Target, inosine-5'-monophosphate dehydrogenase from Clostridia: MILARDIMTTDVVVVHPDDRVGDVVQLFVQEGVTSAVVIDKEGKIKGIITDGDIMAAVRQRRPVFVDLFNSLFVLEDNNDLTTKVQFLTPRPVKDIMTRRVIAVGEDASIAEIAGLMTDHKIKQVPVVREGQLIGLVRRHDIVQAVARNAT

Starting antibody Fv, numbered sequentially along each chain: VH: QVQLVQSGGEVKKPGASVKVSCKASGYTFTKHPISWVRQAPGQGLEWMGWIRPQYGDTNYEQKFQGRVTMTTDTSTGTAYMELRSLTSDDTAVYYCAREPELEPLYWLDPVMDVWGQGTTVTVSS VL: DIQLTQSPDSLAVSLGERATINCKSSQSLFLFIYKKNSLAWYQQKPGQPPKLLIYWADTRESGVPDRFSGSGSGTDFTLTISSLQAEDVAVYYCQQYFSDSDTFGGGTKVDIK

Modelled complex:
């Protein structure tokens, strides 16, 4: 039986609840990712922050709505990019992250994980041990594991 | 020279407040959090909380919640700790200490690499 | 809260000999995702502020002599002074920064025998 610990990646991009959104955006660019798991000092999952969460936070600020970017600058109808960056950059991750996280234990089967991905329409599932994040199973990790064992 | 220089010792009566200053020099003040730690006579070290000068946010130990206020003046590079409603149990040496510069992915560094000289606060009736 | 228990409370060691200080945590300080322990060691000489020696349980701070080393994982940690010098007479504290509420051990006084 193939388990979460057998296929998970341990190279997980993480951030912390009090990190600033501006720093997270730079981390996403540097690491080439669109999401990070949010953990506290004890390694406990507090949420997930995605580029979608950042975009949603920008949309909630009216009348100065702008698109998010690959840097700290955004464009407004009223053309004050510095003001927009100032509002977004200092916000803590905990204010905009998705708090409900579907995670599994390390002994979860790939069938259980695939079911969770389908049922909740998610592409990746964090793996925990003793309440701490230890890894991440992505959709392609499951596909790879199935391919290796179908021969 | 990275340095933290604290204000002089104080004698206070129960119920009073004390405000200790911590002047930083030799580094970029806003890039490093400041922790406050106290040490009662003959006792060990007790962490009180930290402040990040860049954002002004704080994290206080639960024991001190509601009695402590930590602030900074970034124009002078000075941190302050005010402890209110003093009792004799608050008699201690109070230290400020610098934390390492926070970076994404390296946030979990040990907390205190440079310490001030300490400020003795005596609470007696 | 995480409690740290240091042993022994005091220790007398001859010059040039090994001093060993233990710190035990009430719960694991190991962070699986980082593969590190959130534990530090400090030295405090009489009338002086503490000085950071070791962080992440085993990483020596810049400028700290090679004779200081840290070891251990999970709940059991050790500070070793491989060859005690006169200037090493001090009280040594462990500190956990695993939780939001940092705590220190009670201290171990090291003297020359």
């Amino acid at each position: 039986m193939i388990l979460a610990r057998d296929i998970m990646t341990t190279d997980v991009v993480v951030v912390h609840p009090d990190d600033r959104v501006g720093d997270v955006v730079q981390l996403f660019v540097q690491e080439g990712v669109t999401s990070a798991v949010v953990i506290d000092k004890e390694g406990k999952i507090k949420g997930i922050i995605t580029d979608g969460d950042i975009m949603a936070a920008v949309r909630q600020r009216r009348p100065v709505f702008v698109d998010l970017f690959n840097s700290l600058f955004v464009l407004e109808d009223n053309n004050d990019l510095t003001t927009k960056v100032q509002f977004l950059t200092p916000r803590p991750v905990k204010d905009i992250m998705t708090r409900r996280v579907i995670a599994v234990g390390e002994d979860a089967s790939i069938a259980e994980i695939a079911g969770l991905m389908t049922d909740h329409k998610i592409k990746q599932v964090p793996v925990v041990r003793e309440g701490q994040l230890i890894g991440l199973v992505r959709r392609h990790d499951i596909v790879q594991a199935v391919a290796r064992n179908a021969t | 020279q990275v340095q933290l220089v604290q204000s002089g010792g104080e004698v206070k009566k129960p119920g009073a407040s004390v405000k200790v200053s911590c002047k930083a020099s030799g580094y970029t003040f806003t890039k490093h959090p400041i922790s406050w730690v106290r040490q009662a006579p003959g006792q060990g070290l007790e962490w009180m909380g930290w402040i990040r000068p860049q954002y002004g946010d704080t994290n206080y130990e639960q024991k001190f919640q509601g009695r402590v206020t930590m602030t900074t003046d970034t124009s002078t590079g000075t941190a302050y700790m005010e402890l209110r409603s003093l009792t004799s149990d608050d008699t201690a040496v109070y230290y400020c200490a610098r934390e390492p510069e926070l970076e994404p992915l390296y946030w979990l560094d040990p907390v205190m690499d440079v310490w001030g000289q300490g400020t003795t606060v005596t609470v007696s009736s | 809260d995480i409690q740290l228990t240091q042993s022994p409370d005091s220790l007398a060691v001859s010059l040039g000999e090994r001093a060993t200080i233990n710190c035990k945590s009430s719960q694991s300080l190991f962070l699986f995702i980082y593969k590190k322990n959130s534990l530090a060691w400090y030295q405090q000489k009489p009338g002086q502020p503490p000085k950071l020696l070791i962080y992440w349980a085993d990483t020596r701070e810049s400028g700290v002599p090679d004779r200081f080393s840290g070891s251990g994982s999970g709940t059991d940690f050790t500070l070793t002074i491989s060859s005690l010098q006169a200037e090493d007479v001090a009280v040594y504290y462990c500190q956990q920064y695993f939780s939001d509420s940092d705590t220190f051990g009670g201290g171990t006084k090291v003297d020359i025998k």

All structures and binding effects here were computed, and none was tested experimentally.

## Design 1

VH R52N replaced an arginine near the target's like-charged R20, and VL F30H a residue hydrogen-bonded through its backbone to target Q132. The predicted result was a loss in affinity. VH N52 made no stable contact and VL H30 kept the bond, which left the loss unexplained.

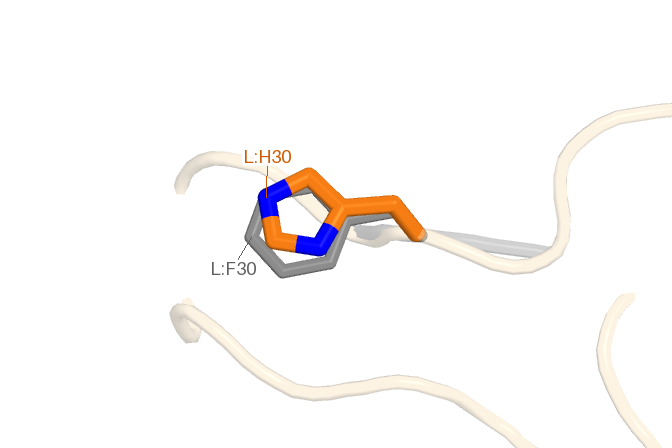
VL F30H, with no target residue near enough to draw; close-ups show old side chains gray, new ones orange and target residues blue. Only one of the repeated predictions is pictured each time, with dashes for its possible hydrogen bonds; the text counts only contacts that most of the models share.

## Design 2

VH D57N altered a residue grazing target R20, and VL F32E removed a CDR-L1 ring lying against target R129, Q132 and I134. Predicted affinity fell sharply. No reliable pose emerged, possibly because glutamate could not replace the ring's broad packing surface.

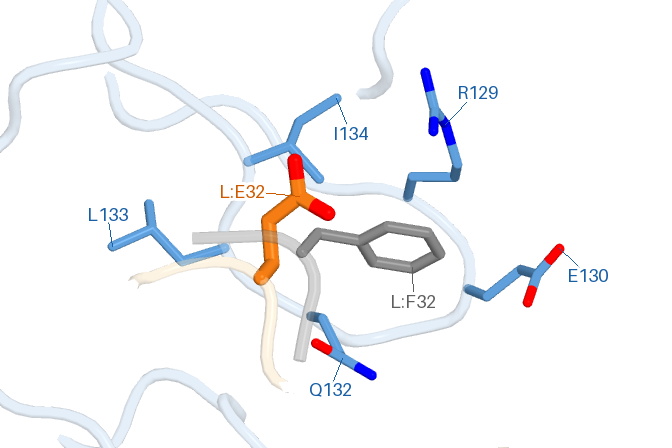
VL F32E, overlaid on the earlier pose, with target R129, E130, Q132 and I134.

## Design 3

VH R52K, Y55M and L108F were combined with VL F98P. VH R52 and Y55 had faced target R20, VH L108 had packed against target K41, and VL F98 against target E42. The modeled verdict was a severely impaired binder. It could not be placed reliably, and no single edit could be blamed.

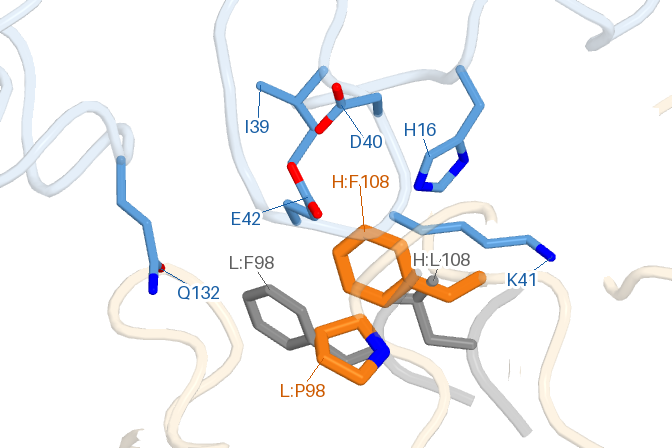
VL F98P and VH L108F with target H16, K41, E42 and Q132.

## Design 4

VH P110I changed a CDR-H3 proline without stable contacts, and VL F32Y added a hydroxyl to the ring against target R129, Q132 and I134. Predicted engagement intensified, and this design became the current lead. VH I110 packed against target K41, while VL Y32 kept its packing and hydrogen-bonded to target E130. Either edit could have helped.

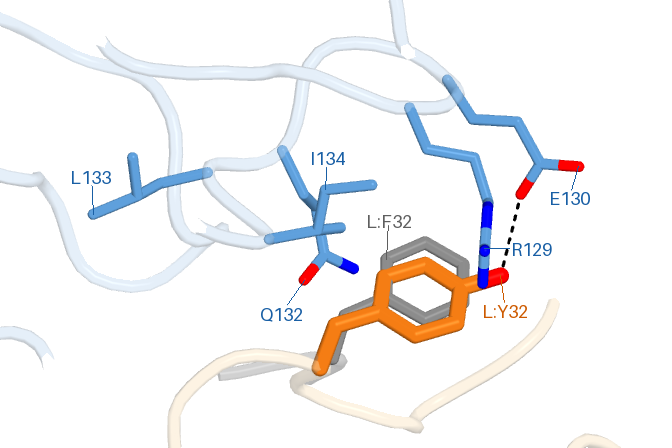
VL F32Y with target R129, E130, Q132 and I134.

## Design 5

VH P104L replaced a proline brushing target V14 to H16, D19, D23 and L27. VL Y97D changed a residue whose backbone bonded to target K41. A large loss in affinity was predicted. The pose was unresolved, perhaps because the proline and tyrosine had supported their loops.

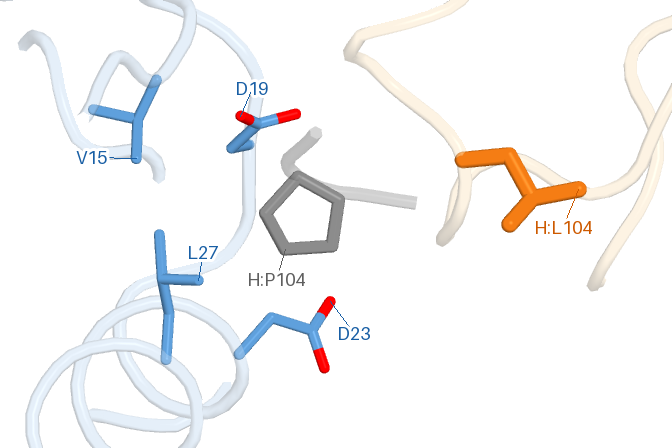
VH P104L, overlaid on the earlier pose, with target V15, D19, D23 and L27.

## Design 6

VH Q54Y replaced a CDR-H2 glutamine in marginal contact with target R20. Computed affinity rose, and the edit joined the current lead. The tyrosine only grazed target P90, but neighboring VH Y55 gained a hydrogen bond to the backbone of target D18, suggesting a better-seated loop.

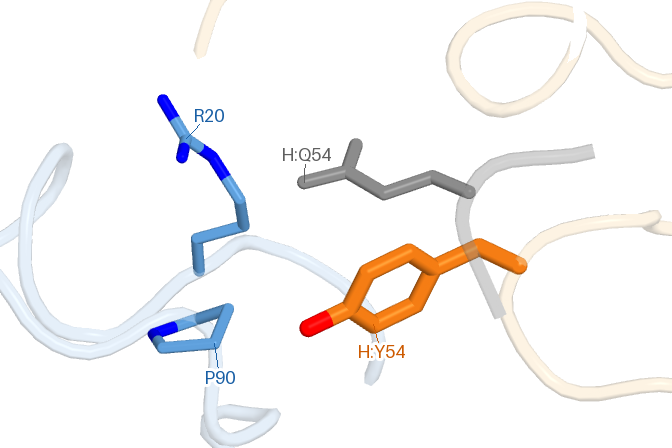
VH Q54Y with target R20 and P90.

## Design 7

VH P100G and Y106K changed residues with little or no target contact. VL Y32D removed the ring beside target R129, and VL Y34K one that packed against target V14 and I39 and hydrogen-bonded to H16. The binder was predicted to be greatly impaired. VL D32 formed a salt bridge with target R129, but VL K34 only skimmed target V14, and VH K106 target D19 and R20. Lost aromatic packing or a looser CDR-H3 may have outweighed the salt bridge.

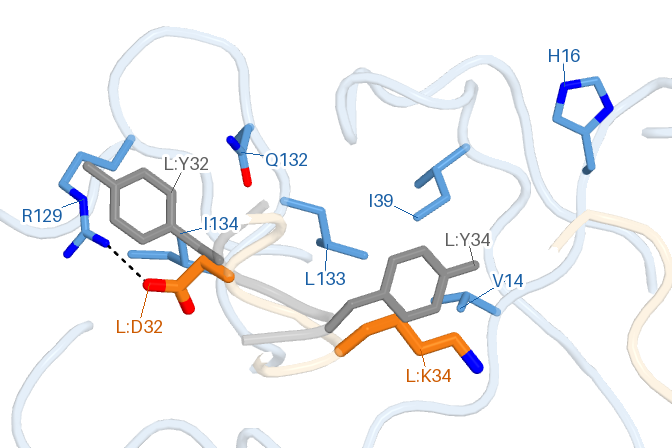
VL Y32D and Y34K with target V14, H16, I39, R129 and I134.

## Design 8

VH R52Q removed an arginine that now formed a salt bridge with target D18, and VL F98L replaced the ring against target E42. Modeled engagement faded steeply. VL L98 still packed there, but VH Q52 lost contact and VH D57 lay near the like-charged target D18. Poorer charge pairing plausibly contributed.

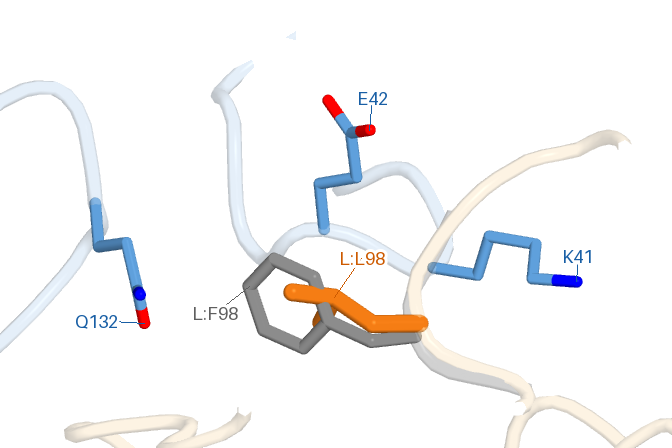
VL F98L with target K41, E42 and Q132.

## Design 9

VH Y106W and W107I changed residues touching target H16, the tryptophan also packing against K41. VL L31F and F98S changed residues against target E42. The prediction was a major loss in affinity. No dependable pose remained, possibly because the rings at VH 107 and VL 98 were gone.

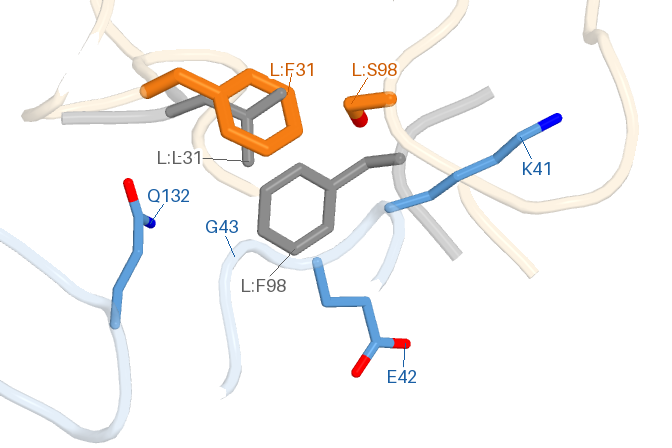
VL L31F and F98S with target K41, E42, G43 and Q132.

## Design 10

VL F30L changed the residue whose backbone bonded to target Q132. Predicted affinity fell, and the current lead stood. The bond survived, so the contacts offered no explanation.

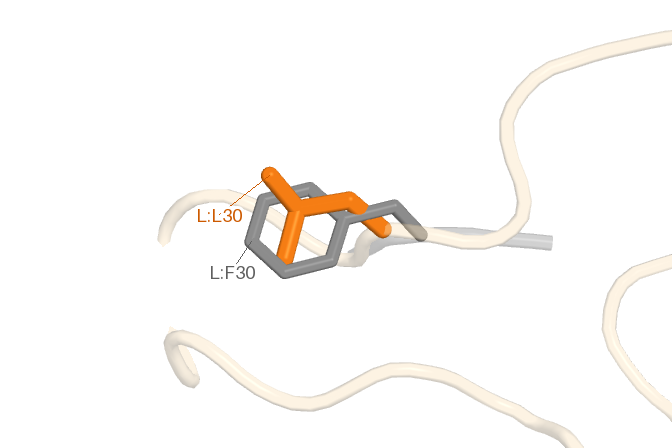
VL F30L, with no target residue close enough to show.

## Design 11

VH D109Y replaced a CDR-H3 aspartate at the fringe of target K41. The binder was modeled as roughly equivalent, and the edit was not retained. The tyrosine stayed peripheral, apparently adding little, while VH W107 stopped packing against that lysine.

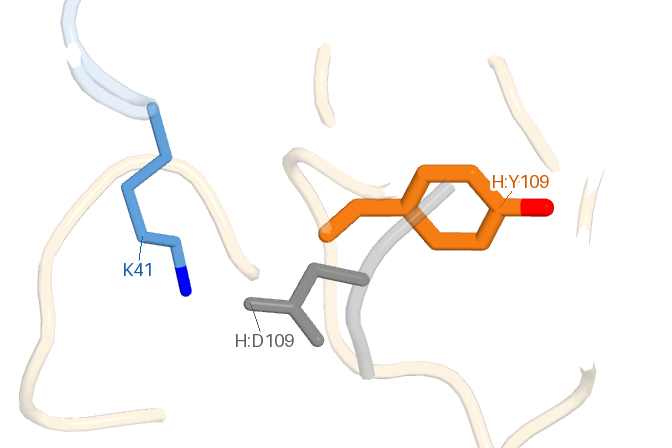
VH D109Y with target K41.

## Design 12

VH K31D and E101K reversed the charges of residues without stable contacts. They accompanied VH D109Y, near target K41, and VL Y34K, which removed the ring against target V14, H16 and I39. Predicted engagement strengthened, and all four edits entered the current lead.

VH D31 formed a salt bridge with target R20, while VH K101 made no steady contact. VL K34 only brushed target V14 and H16, but VH Y109 now hydrogen-bonded to H16 and packed against K41. Better charge pairing and one tyrosine taking over from another were plausible causes, though neither was isolated.

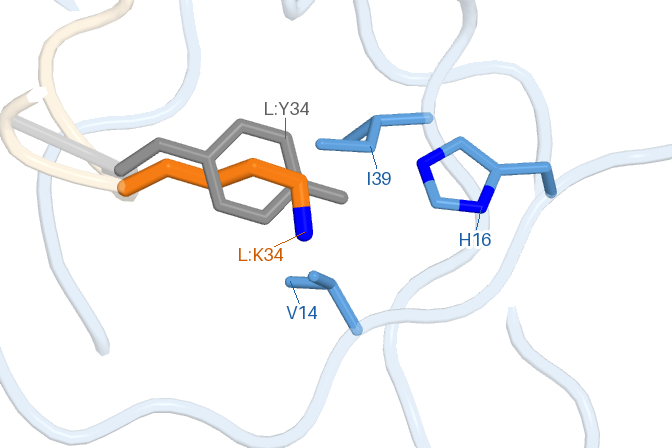
VL Y34K with target V14, H16 and I39.

## Design 13

VH I110D replaced an isoleucine now only grazing target K41, and VL F30L revisited the residue bonded to target Q132. A gain in affinity was predicted, and both edits passed into the current lead. VH D110 and VL D102 each gained a salt bridge with target K41, and VL L30 kept its backbone bond. Since VL F30L alone had been unfavorable in an earlier lead, the aspartate was the likelier contributor.

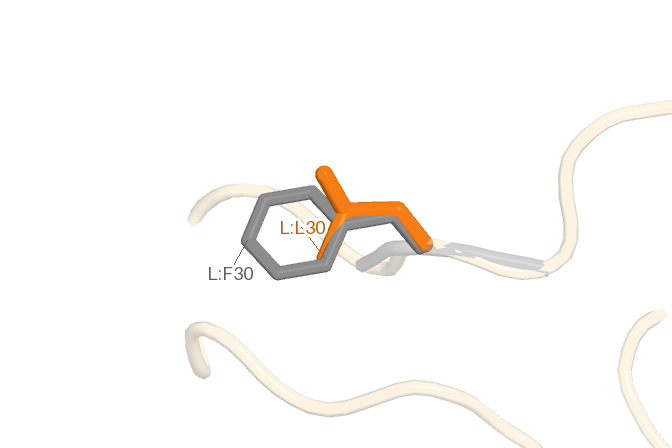
VL F30L, with no target residue within drawing range.

## Design 14

VL Y32F removed the hydroxyl bonded to target E130. Computed affinity stayed about where it was, and tyrosine was retained. Phenylalanine packed against target R129, E130, Q132 and I134, suggesting that the ring mattered more than the hydroxyl.

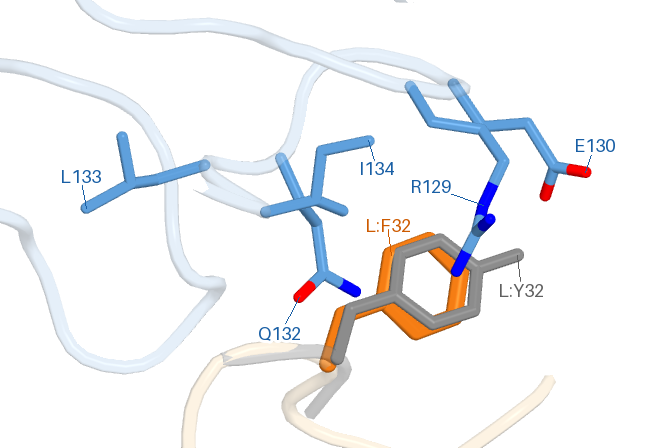
VL Y32F with target R129, E130, Q132 and I134.

## Design 15

VL F98E replaced the CDR-L3 ring against target E42. The predicted verdict was a heavily impaired binder. The new glutamate still packed there but set like charges together, probably adding repulsion to the loss of the ring.

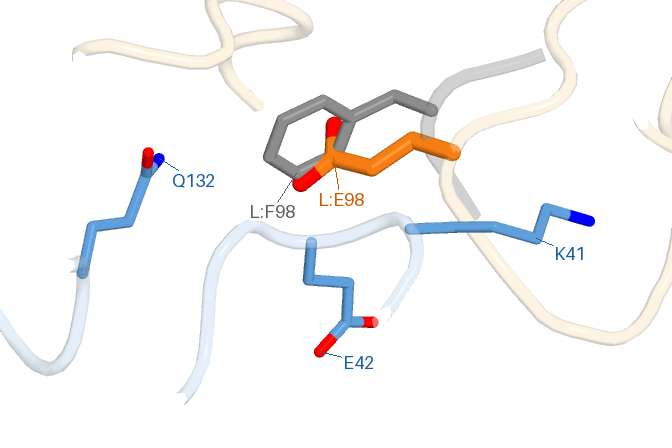
VL F98E with target K41, E42 and Q132.

## Design 16

VL Y97F removed a hydroxyl from the residue backbone-bonded to target K41, and VL F98Y added one to the ring against target E42. Modeled engagement weakened greatly. VL Y98 kept its packing and hydrogen-bonded to target Q132, but VL F97 lost its backbone bond. A shift in CDR-L3 may have been responsible.

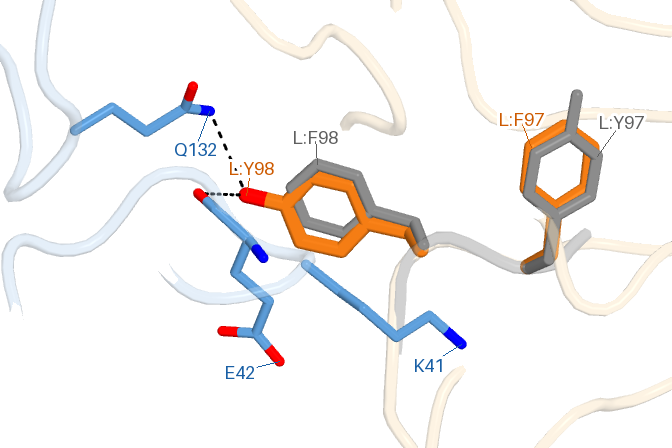
VL F98Y and Y97F with target K41, E42 and Q132.

## Final design and target preferences

Design 13 was the best overall, with a confidently modeled interface and predicted binding far better than at the start. It carried VH K31D, Q54Y, E101K, D109Y and P110D, and VL F30L, F32Y and Y34K.

Final sequence: VH: QVQLVQSGGEVKKPGASVKVSCKASGYTFTDHPISWVRQAPGQGLEWMGWIRPYYGDTNYEQKFQGRVTMTTDTSTGTAYMELRSLTSDDTAVYYCAREPKLEPLYWLYDVMDVWGQGTTVTVSS VL: DIQLTQSPDSLAVSLGERATINCKSSQSLLLYIKKKNSLAWYQQKPGQPPKLLIYWADTRESGVPDRFSGSGSGTDFTLTISSLQAEDVAVYYCQQYFSDSDTFGGGTKVDIK

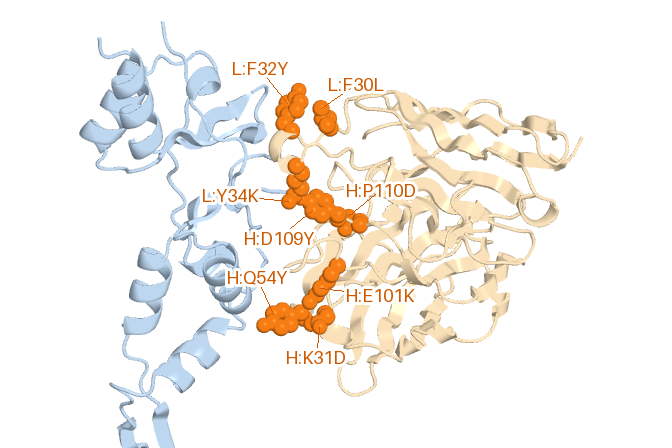
The final complex, with the target pale blue, the binder pale orange and side chains differing from the start as orange spheres.

The predictions favored complementary charges: aspartates at VH 110 and VL 102 for target K41, aspartate at VH 31 for target R20, and arginine at VH 52 for target D18. Of these, the edited positions were never varied alone.

They also favored aromatic packing, with tyrosine or phenylalanine at VL 32 against target R129, Q132 and I134, and tyrosines at VH 54 and 55 near target P90 and D18. VH L105 covered target L27, and VL I33 covered target V12, V14, L133 and I134, although neither nonpolar residue was varied. Backbone bonds from VL 30 and 32 to target Q132, and from VL 97 and 99 to target K41, held the light-chain loops against the target.

The clearest thing to avoid was an acid at VL 98, beside target E42. Every design that replaced VL Y97 or F98, or put an acid at VL 32, was predicted to bind far worse, although most carried other edits too.